Designing a nanobody against a MoaD/ThiS family protein

The target is a MoaD/ThiS family protein from Nocardioides.

Target sequence: MSPESSPSSQNETQIIVRYWASARAATGVNEDRLSTDGTLSISDVRDRVLALHPDSDNLERVVASCSVLVDDEPLGRRDPSTVLVSPGQSVEFLPPFAGG

Starting nanobody, numbered sequentially along the chain: QVQLQESGGGLVQPGGSLRLSCAASGRTLGIYLASWFRQAPGKEREFVAVANLIRGSTFYADSVQGRFTVSRDDAKNTVYLQMNSLKPEDTAVYYCAIYLRVSPGIYKWYWGQGTQVTVSA

A model of the two together, with the target as the first chain:
């Protein structure tokens, strides 16, 4: 029976990481799901993203240039090592737009 | 310009322990992450562990959490993977990988050649 195979309903145990624009191109995926039994800092999330995509040569540069959203709230000037995320939350990497 | 040499693999019985070593030589300044991966026959390479060598934080795949530990010896430019309570499903070729800055804003992964770990009764 295929109705009980709904993997999107399991995000309460995972942190969802979404990639946009050049970040999506660099990872080759729209999202990653990070399984954890506790909280991760944004710095921890970045480290895990890099380790998950070791075939991407430019990923660190792209991610370093991104704005980061946690549940749609910008990280801003906060230190990524001090901002924590929990399972069920989302982290988004948004590259800068070319200024016009 | 960085060479990695893994060692310490071998045959071990279930419940046993092994310590893998990853010795880095060449240009080793600017190493950001040290990571271990493994690939069992017929399977995709999978993440095992990563250490941030600047902040000291470590993370492990769920399947090895609590059994495997990453450590380092800075004097020898060597990263270790201590593997305890080994199971047959840990059988794989284990690869060390180092992520380091090669120029401003550019990082690159360097890989070892792999070391075989076989866990069988």
């Amino acid at each position: 029976m295929s109705p009980e195979s709904s993997p999107s309903s399991q995000n309460e145990t995972q942190i969802i990481v979404r990639y946009w624009a050049s970040a999506r191109a660099a990872t080759g995926v729209n999202e990653d799901r990070l399984s954890t039994d506790g909280t991760l800092s944004i710095s921890d999330v970045r480290d895990r993203v890099l380790a998950l995509h070791p075939d991407s040569d430019n990923l660190e540069r792209v991610v370093a240039s991104c704005s980061v959203l946690v549940d749609d709230e910008p990280l801003g000037r906060r230190d990524p090592s001090t901002v924590l995320v929990s399972p069920g939350q989302s982290v988004e990497f948004l590259p800068p737009f070319a200024g016009g | 310009q960085v060479q990695l040499q893994e060692s310490g693999g071998g045959l071990v019985q279930p419940g046993g322990s092994l310590r893998l070593s990853c010795a880095a030589s060449g240009r080793t300044l600017g190493i950001y992450l040290a990571s271990w991966f493994r690939q069992a026959p017929g399977k995709e390479r999978e993440f095992v562990a990563v250490a941030n060598l600047i902040r000291g934080s470590t993370f492990y795949a769920d399947s090895v959490q609590g059994r495997f530990t990453v450590s380092r010896d800075d004097a020898k430019n060597t990263v270790y993977l201590q593997m305890n309570s080994l199971k047959p499903e840990d059988t794989a070729v284990y690869y060390c990988a180092i992520y380091l800055r090669v120029s401003p804003g550019i990082y690159k992964w360097y890989w070892g050649q792999g070391t075989q770990v076989t866990v069988s009764a």

All structures and binding outcomes here are computational predictions, and none has been measured.

The first candidate is N52H/Y99K/Y107H, and its predicted binding is much weaker. In the starting design, the binder's Asn52 in CDR2 hydrogen-bonds to the target's Asp47. In CDR3, Tyr99 rests against the target's Leu50 and Glu60, and Tyr107 against Glu60. The variant cannot be placed reliably, so its new contacts are unknown and no single change can be blamed.

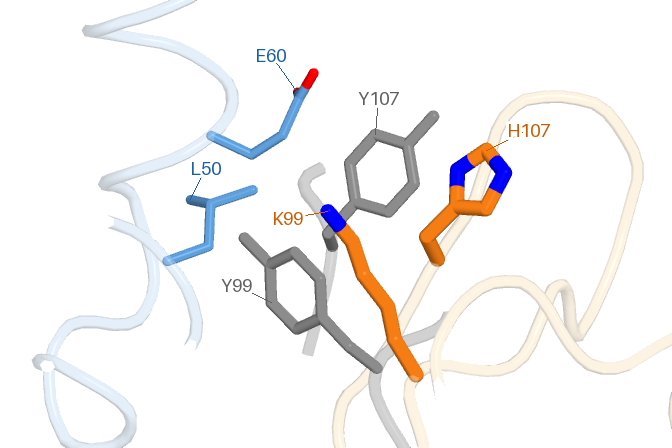
Y99K and Y107H laid onto the earlier pose near the target's Leu50 and Glu60, with old side chains gray, new ones orange and target residues blue. These views use one predicted model apiece and draw its polar contacts as dashes; the text goes by what most predictions agree on, which may be fewer bonds.

W109F alone brings a large predicted loss. The binder's Trp109 in CDR3 lies against the target's Ala51 and Pro54, and with phenylalanine there the model finds no dependable arrangement. Both residues are aromatic, so the broader indole ring probably covers this nonpolar patch in a way a smaller ring cannot.

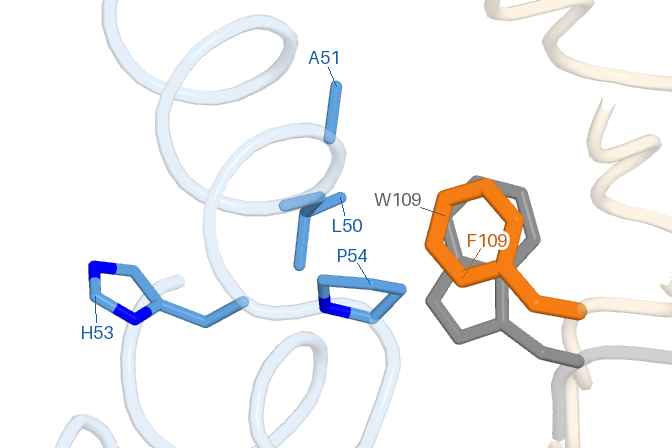
W109F beside the target's Leu50, Ala51, His53 and Pro54.

With S57H/Y99S/Y107L, predicted affinity is lower. The binder's His57 hydrogen-bonds to the target's Asp44, which serine only grazed. Leu107 contacts the target's Leu50 and Glu60, and the binder's Arg101 gains a salt bridge to Glu60. However, the short Ser99 keeps none of the tyrosine's contacts, and framework Phe47 leaves the target's Ala51. The new polar bonds may not make up for the lost packing.

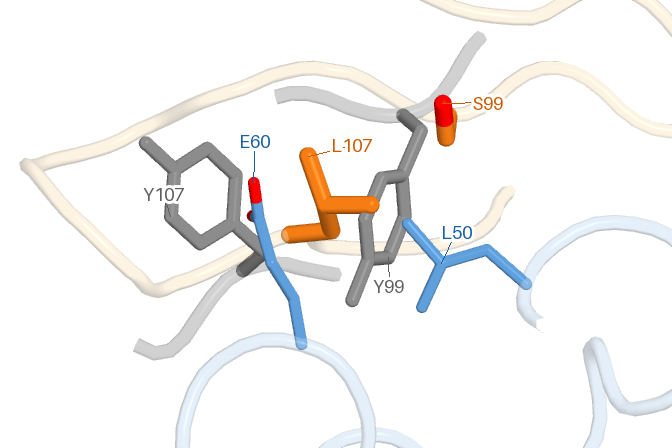
Y107L and Y99S near the target's Leu50 and Glu60.

Predicted binding falls sharply for L33A/S57L/Y107R, which has no trustworthy modelled position. The binder's Leu33 in CDR1 had nestled against Asp47 and Leu50 on a target helix, and alanine would remove much of that contact surface. This is a plausible cause, though the other changes may contribute.

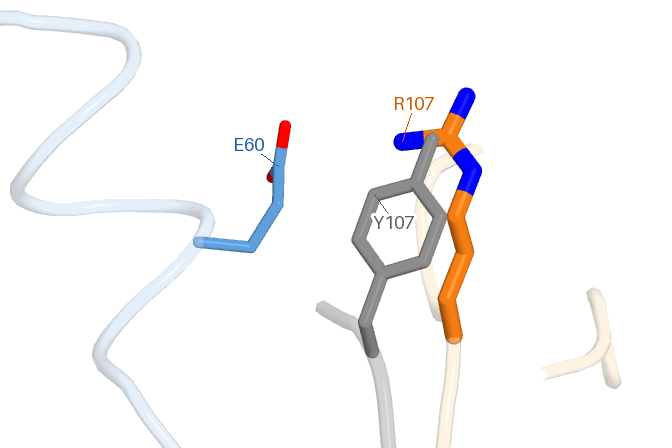
Y107R laid onto the earlier pose beside the target's Glu60.

Y32H is predicted to be harmful. The binder's Tyr32 in CDR1 hydrogen-bonds to the target's Asp47 and leans on Leu50, whereas histidine only brushes Asp47. The shorter, mostly uncharged ring apparently gives up the tyrosine's interactions without supplying a replacement.

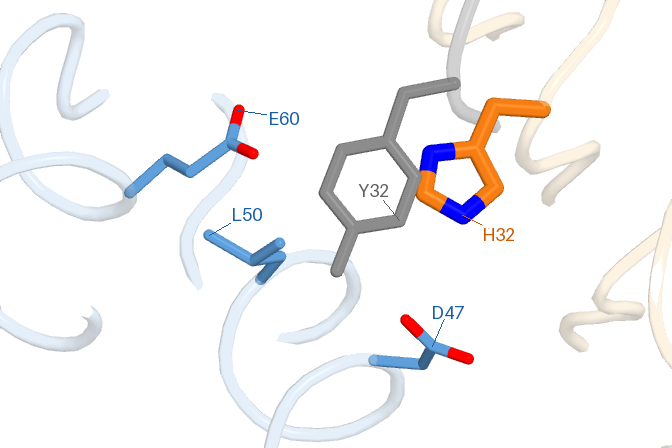
Y32H among the target's Asp47, Leu50 and Glu60.

Y32P/Y107L lowers predicted affinity. The binder's Pro32 makes no lasting contact, and Leu107 only skims the target's Glu60, against which tyrosine had rested. The binder's Arg55 gains a hydrogen bond to the backbone of the target's Ser43. Proline has no polar side-chain group to offer the nearby acids, which may account for part of the loss.

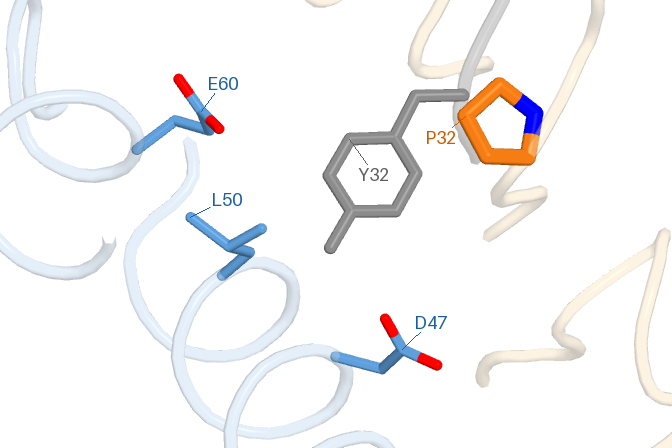
Y32P near the target's Asp47, Leu50 and Glu60.

For Y32K, predicted binding is stronger. The binder's Lys32 trades the tyrosine's contacts with the target's Asp47 and Leu50 for a salt bridge to Glu60. The binder's Tyr99 also gains a hydrogen bond to Glu60, and framework Phe37 meets the target's Ala51. A long, positively charged side chain seems to suit this acidic area better than tyrosine, histidine or proline. This candidate becomes the running best.

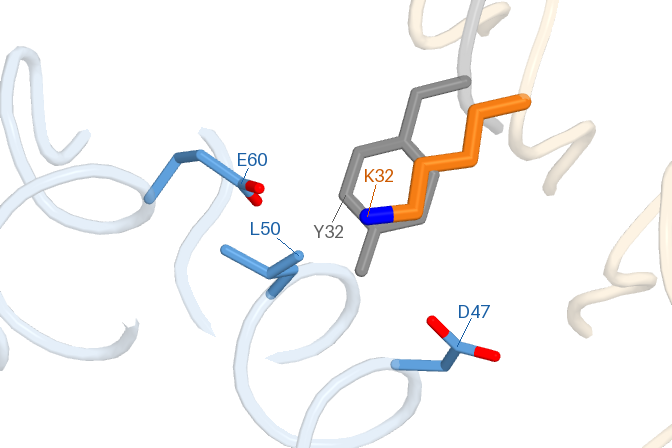
Y32K with the target's Asp47, Leu50 and Glu60.

R55N/W109I carries a large predicted loss and cannot be positioned with confidence. It removes the binder's Arg55, which formed salt bridges with the target's Asp44 and Asp47, along with the Trp109 ring over the target's Ala51 and Pro54. Since W109F alone was so costly, losing tryptophan could be explanation enough, and the role of Arg55 stays open.

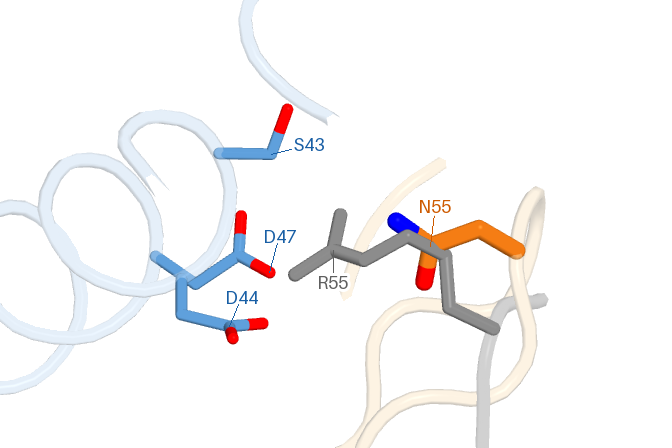
R55N near the target's Ser43, Asp44 and Asp47.

V50A/K108R gives higher predicted affinity. The binder's Val50 in CDR2 pressed against the target's Ala51, which Ala50 hardly reaches. Instead, the binder's Leu33 and Phe59 close in on Ala51, and its Ser35 hydrogen-bonds to that residue's backbone. The binder's Phe37 and Phe47 lose Ala51, and its Ser57 loses a hydrogen bond to the target's Asp44. In CDR3, Arg108 grazes the target's Asp57, where lysine had no regular partner. The smaller residue at 50 may let the helix settle differently, but neither change is tested alone. Both enter the running best.

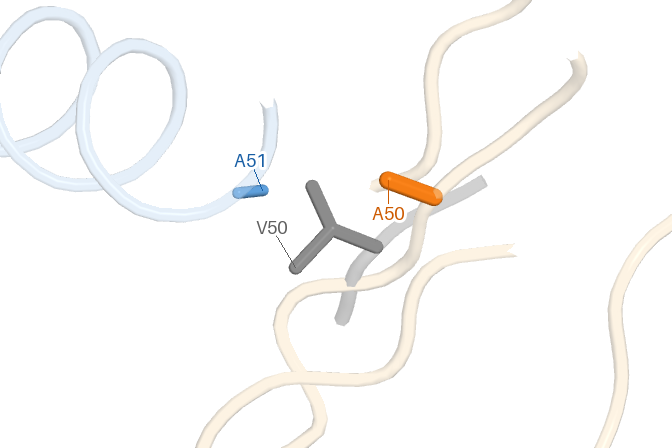
V50A beside the target's Ala51.

Next comes K32N/L33T/S35Y, with far weaker predicted binding and no reliable structure. These CDR1 changes remove the charge paired with the target's Glu60, shorten the side chain against Leu50 and Ala51, and put a bulky ring where serine bonded to the Ala51 backbone. Any of them could be responsible.

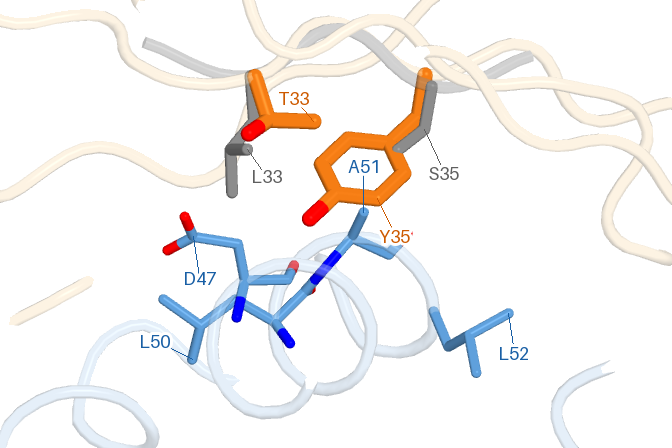
L33T and S35Y laid onto the earlier pose near the target's Asp47, Leu50, Ala51 and Leu52.

L33Y/Y107L is a predicted loss. The binder's Tyr33 stays against the target's Leu50 and hydrogen-bonds to Asp47, but gives up leucine's contact with Ala51. Position 107 remains marginal. The binder's Asn52 and Ser57 gain contacts with Asp47, and its Arg108 with the target's Asp57. A close fit around Ala51 may be worth more than these additions.

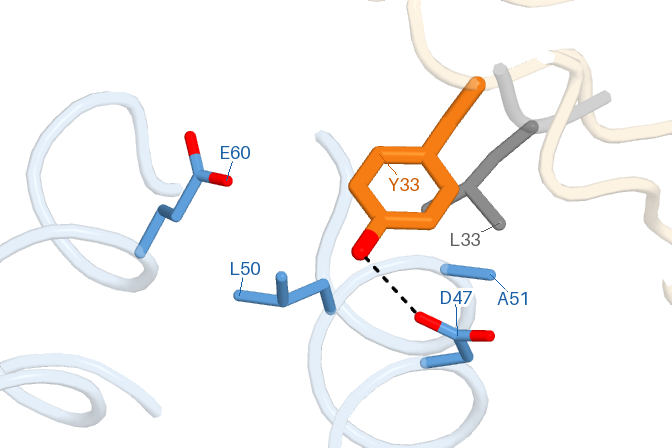
L33Y among the target's Asp47, Leu50, Ala51 and Glu60.

I54S/R55S/L100A is predicted to be helpful. The binder's Ile54 in CDR2 and Leu100 in CDR3 had no persistent target contact, and neither do their replacements. Ser55 gives up arginine's salt bridges to the target's Asp44 and Asp47, while the binder's Arg108 gains one to the target's Asp57. The contacts do not fully explain the gain. Arg55 is evidently dispensable here, which points further toward tryptophan as the costly loss in R55N/W109I. All three changes join the running best.

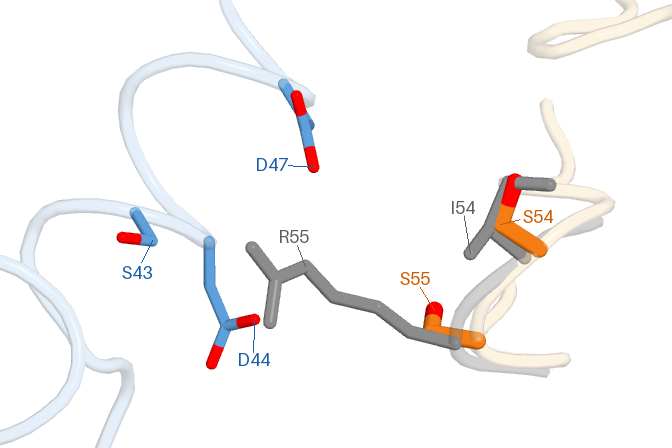
R55S and I54S near the target's Ser43, Asp44 and Asp47.

Predicted affinity drops with N52R/Y107H. The binder's Arg52 replaces asparagine's hydrogen bond to the target's Asp47 with salt bridges to Asp44 and Asp47, while His107 stays as peripheral as tyrosine. The binder's Phe59, though, loses the target's Leu52. The long arginine may disturb neighboring packing, although its effect is not separated from that of His107.

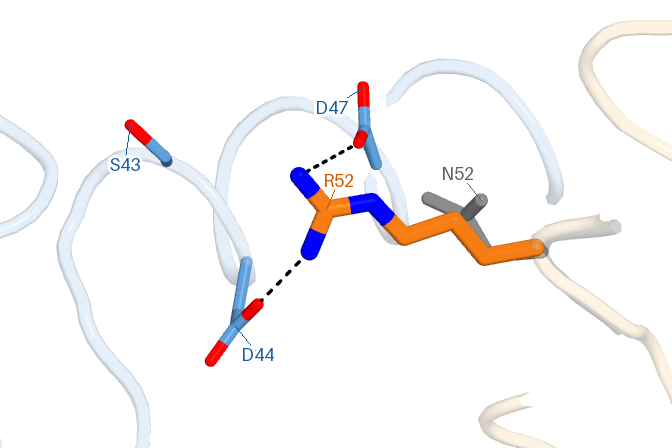
N52R near the target's Ser43, Asp44 and Asp47.

N52I/Y107L leaves predicted binding about the same. The binder's Ile52 rests against the target's Asp47 without a hydrogen bond, and Leu107 remains at the fringe. The binder's Tyr99 loses its packing with the target's Glu60, and Arg108 its salt bridge to the target's Asp57, at no evident cost. The running best is kept. Y107L looks tolerable, which casts suspicion on its partners in earlier candidates.

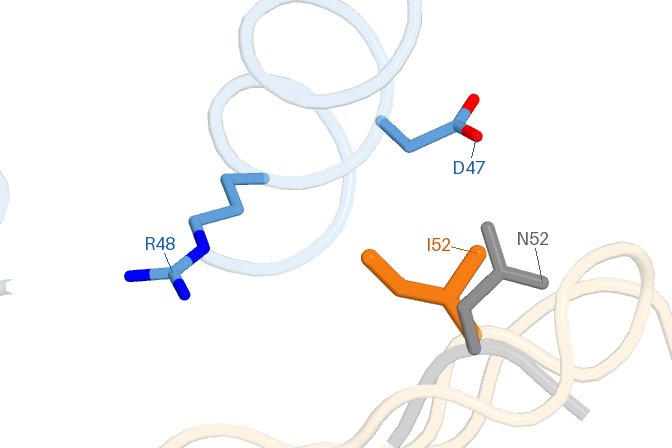
N52I beside the target's Asp47 and Arg48.

T28I/N52I/R108K is predicted to be harmless, with no gain either. The binder's position 28 in CDR1 stays off the target, Ile52 again lies against the target's Asp47, and Lys108 only brushes the target's Asp57. The Arg108 salt bridge therefore seems to contribute little, and the running best stands.

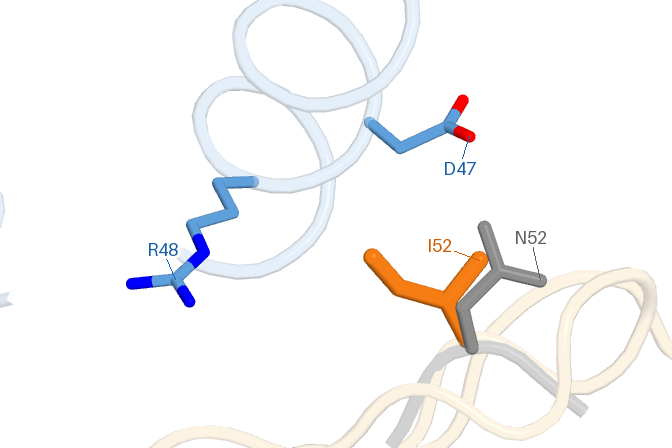
N52I with the target's Asp47 and Arg48.

With F59Y/Y99F, predicted binding is much weaker. The binder's Phe59 in CDR2 sat against the target's Arg48, Ala51 and Leu52. Tyr59 keeps Arg48 but leaves the other two, hydrogen-bonding to Asp44 and Asp47. Phe99 still touches the target's Glu60 but cannot hydrogen-bond to it. The binder's Leu33 and Ser35 lose Ala51, and its Ala97 loses the target's Pro54, while Leu33, Asn52 and Ser57 gain contacts with Asp47 or Asp44. The added hydroxyl may draw the binder away from the nonpolar patch, though the hydroxyl removed at 99 could also matter.

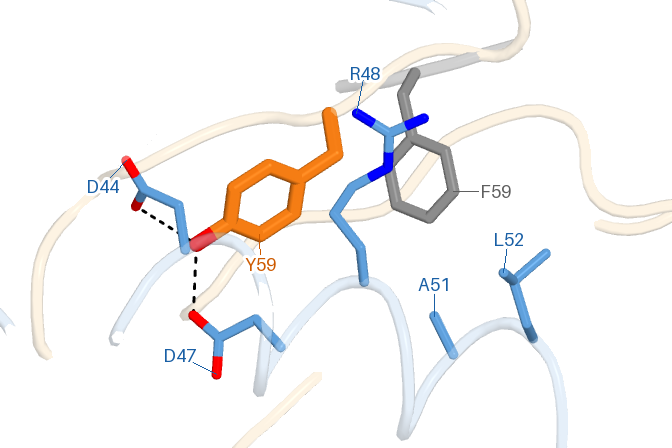
F59Y among the target's Asp44, Asp47, Arg48, Ala51 and Leu52.

N52I by itself makes no appreciable difference to predicted affinity. The binder's hydrogen bond to the target's Asp47 again becomes a simple packing contact. A similarly sized nonpolar side chain apparently serves as well as asparagine, which stays in the running best.

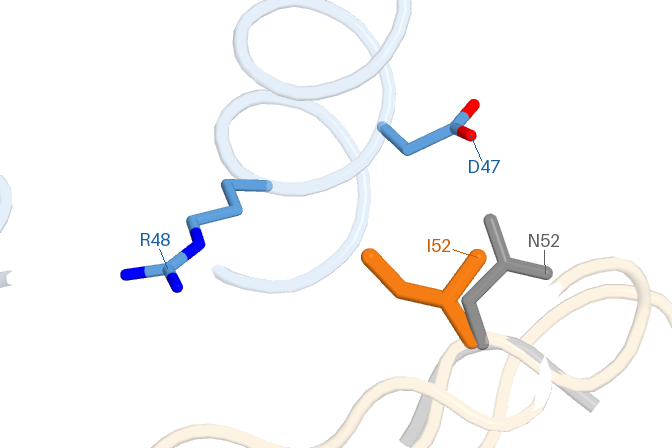
N52I next to the target's Asp47 and Arg48.

Y99R/R108K is neutral for predicted binding. In place of tyrosine's hydrogen bond and packing with the target's Glu60, the binder's Arg99 forms salt bridges with Glu60 and Asp57 and hydrogen-bonds to the Asp57 backbone. Lys108 gives up arginine's bridge to Asp57, and the binder's Leu33 loses the target's Ala51. These gains and losses may cancel, and neither change is kept.

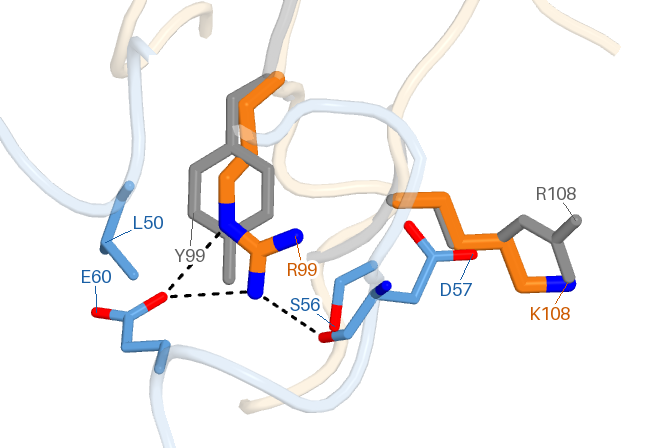
Y99R and R108K near the target's Leu50, Ser56, Asp57 and Glu60.

The best design overall carries Y32K/V50A/I54S/R55S/L100A/K108R. Its predicted binding is much stronger than that of the start, and its interface is modelled with confidence.

Final sequence: QVQLQESGGGLVQPGGSLRLSCAASGRTLGIKLASWFRQAPGKEREFVAAANLSSGSTFYADSVQGRFTVSRDDAKNTVYLQMNSLKPEDTAVYYCAIYARVSPGIYRWYWGQGTQVTVSA

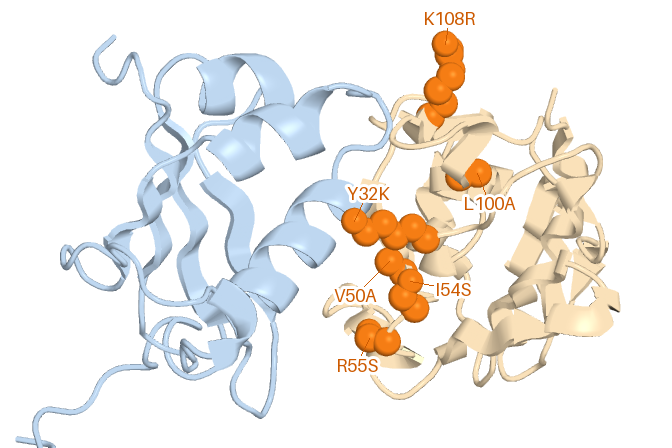
The whole final complex, with the target pale blue, the binder pale orange and side chains that differ from the start as orange spheres.

The predictions favor a binder that closely covers the target's nonpolar patch of Leu50, Ala51, Leu52 and Pro54. Tryptophan at binder position 109 has the clearest support, since even phenylalanine is a poor substitute. Leu33 and Phe59 supply further nonpolar contact, with a small polar Ser35 bonding to the Ala51 backbone and a small Ala50 nearby, though the evidence for these comes from combined changes. Framework Phe37, Phe47 and Trp111 complete the cover over the target's Leu52 and Pro54.

Among the surrounding acids, the predictions favor lysine at binder position 32, which in the final model bridges the target's Asp47 and Glu60. Position 99 appears to want a long side chain able to bond with Glu60, either tyrosine or, alongside Lys108, arginine. There is latitude elsewhere: position 52 accepts asparagine or isoleucine, 107 tyrosine or leucine, and 108 arginine or lysine, while 54, 55 and 100 can be small.

The predictions argue against shrinking Trp109, putting histidine at 32, or replacing several CDR1 contact residues at once. They also discourage pursuing the target's Asp44 and Asp47 at the expense of packing, since candidates that gain polar bonds there while losing contact with Ala51 or Leu52 have weaker predicted binding.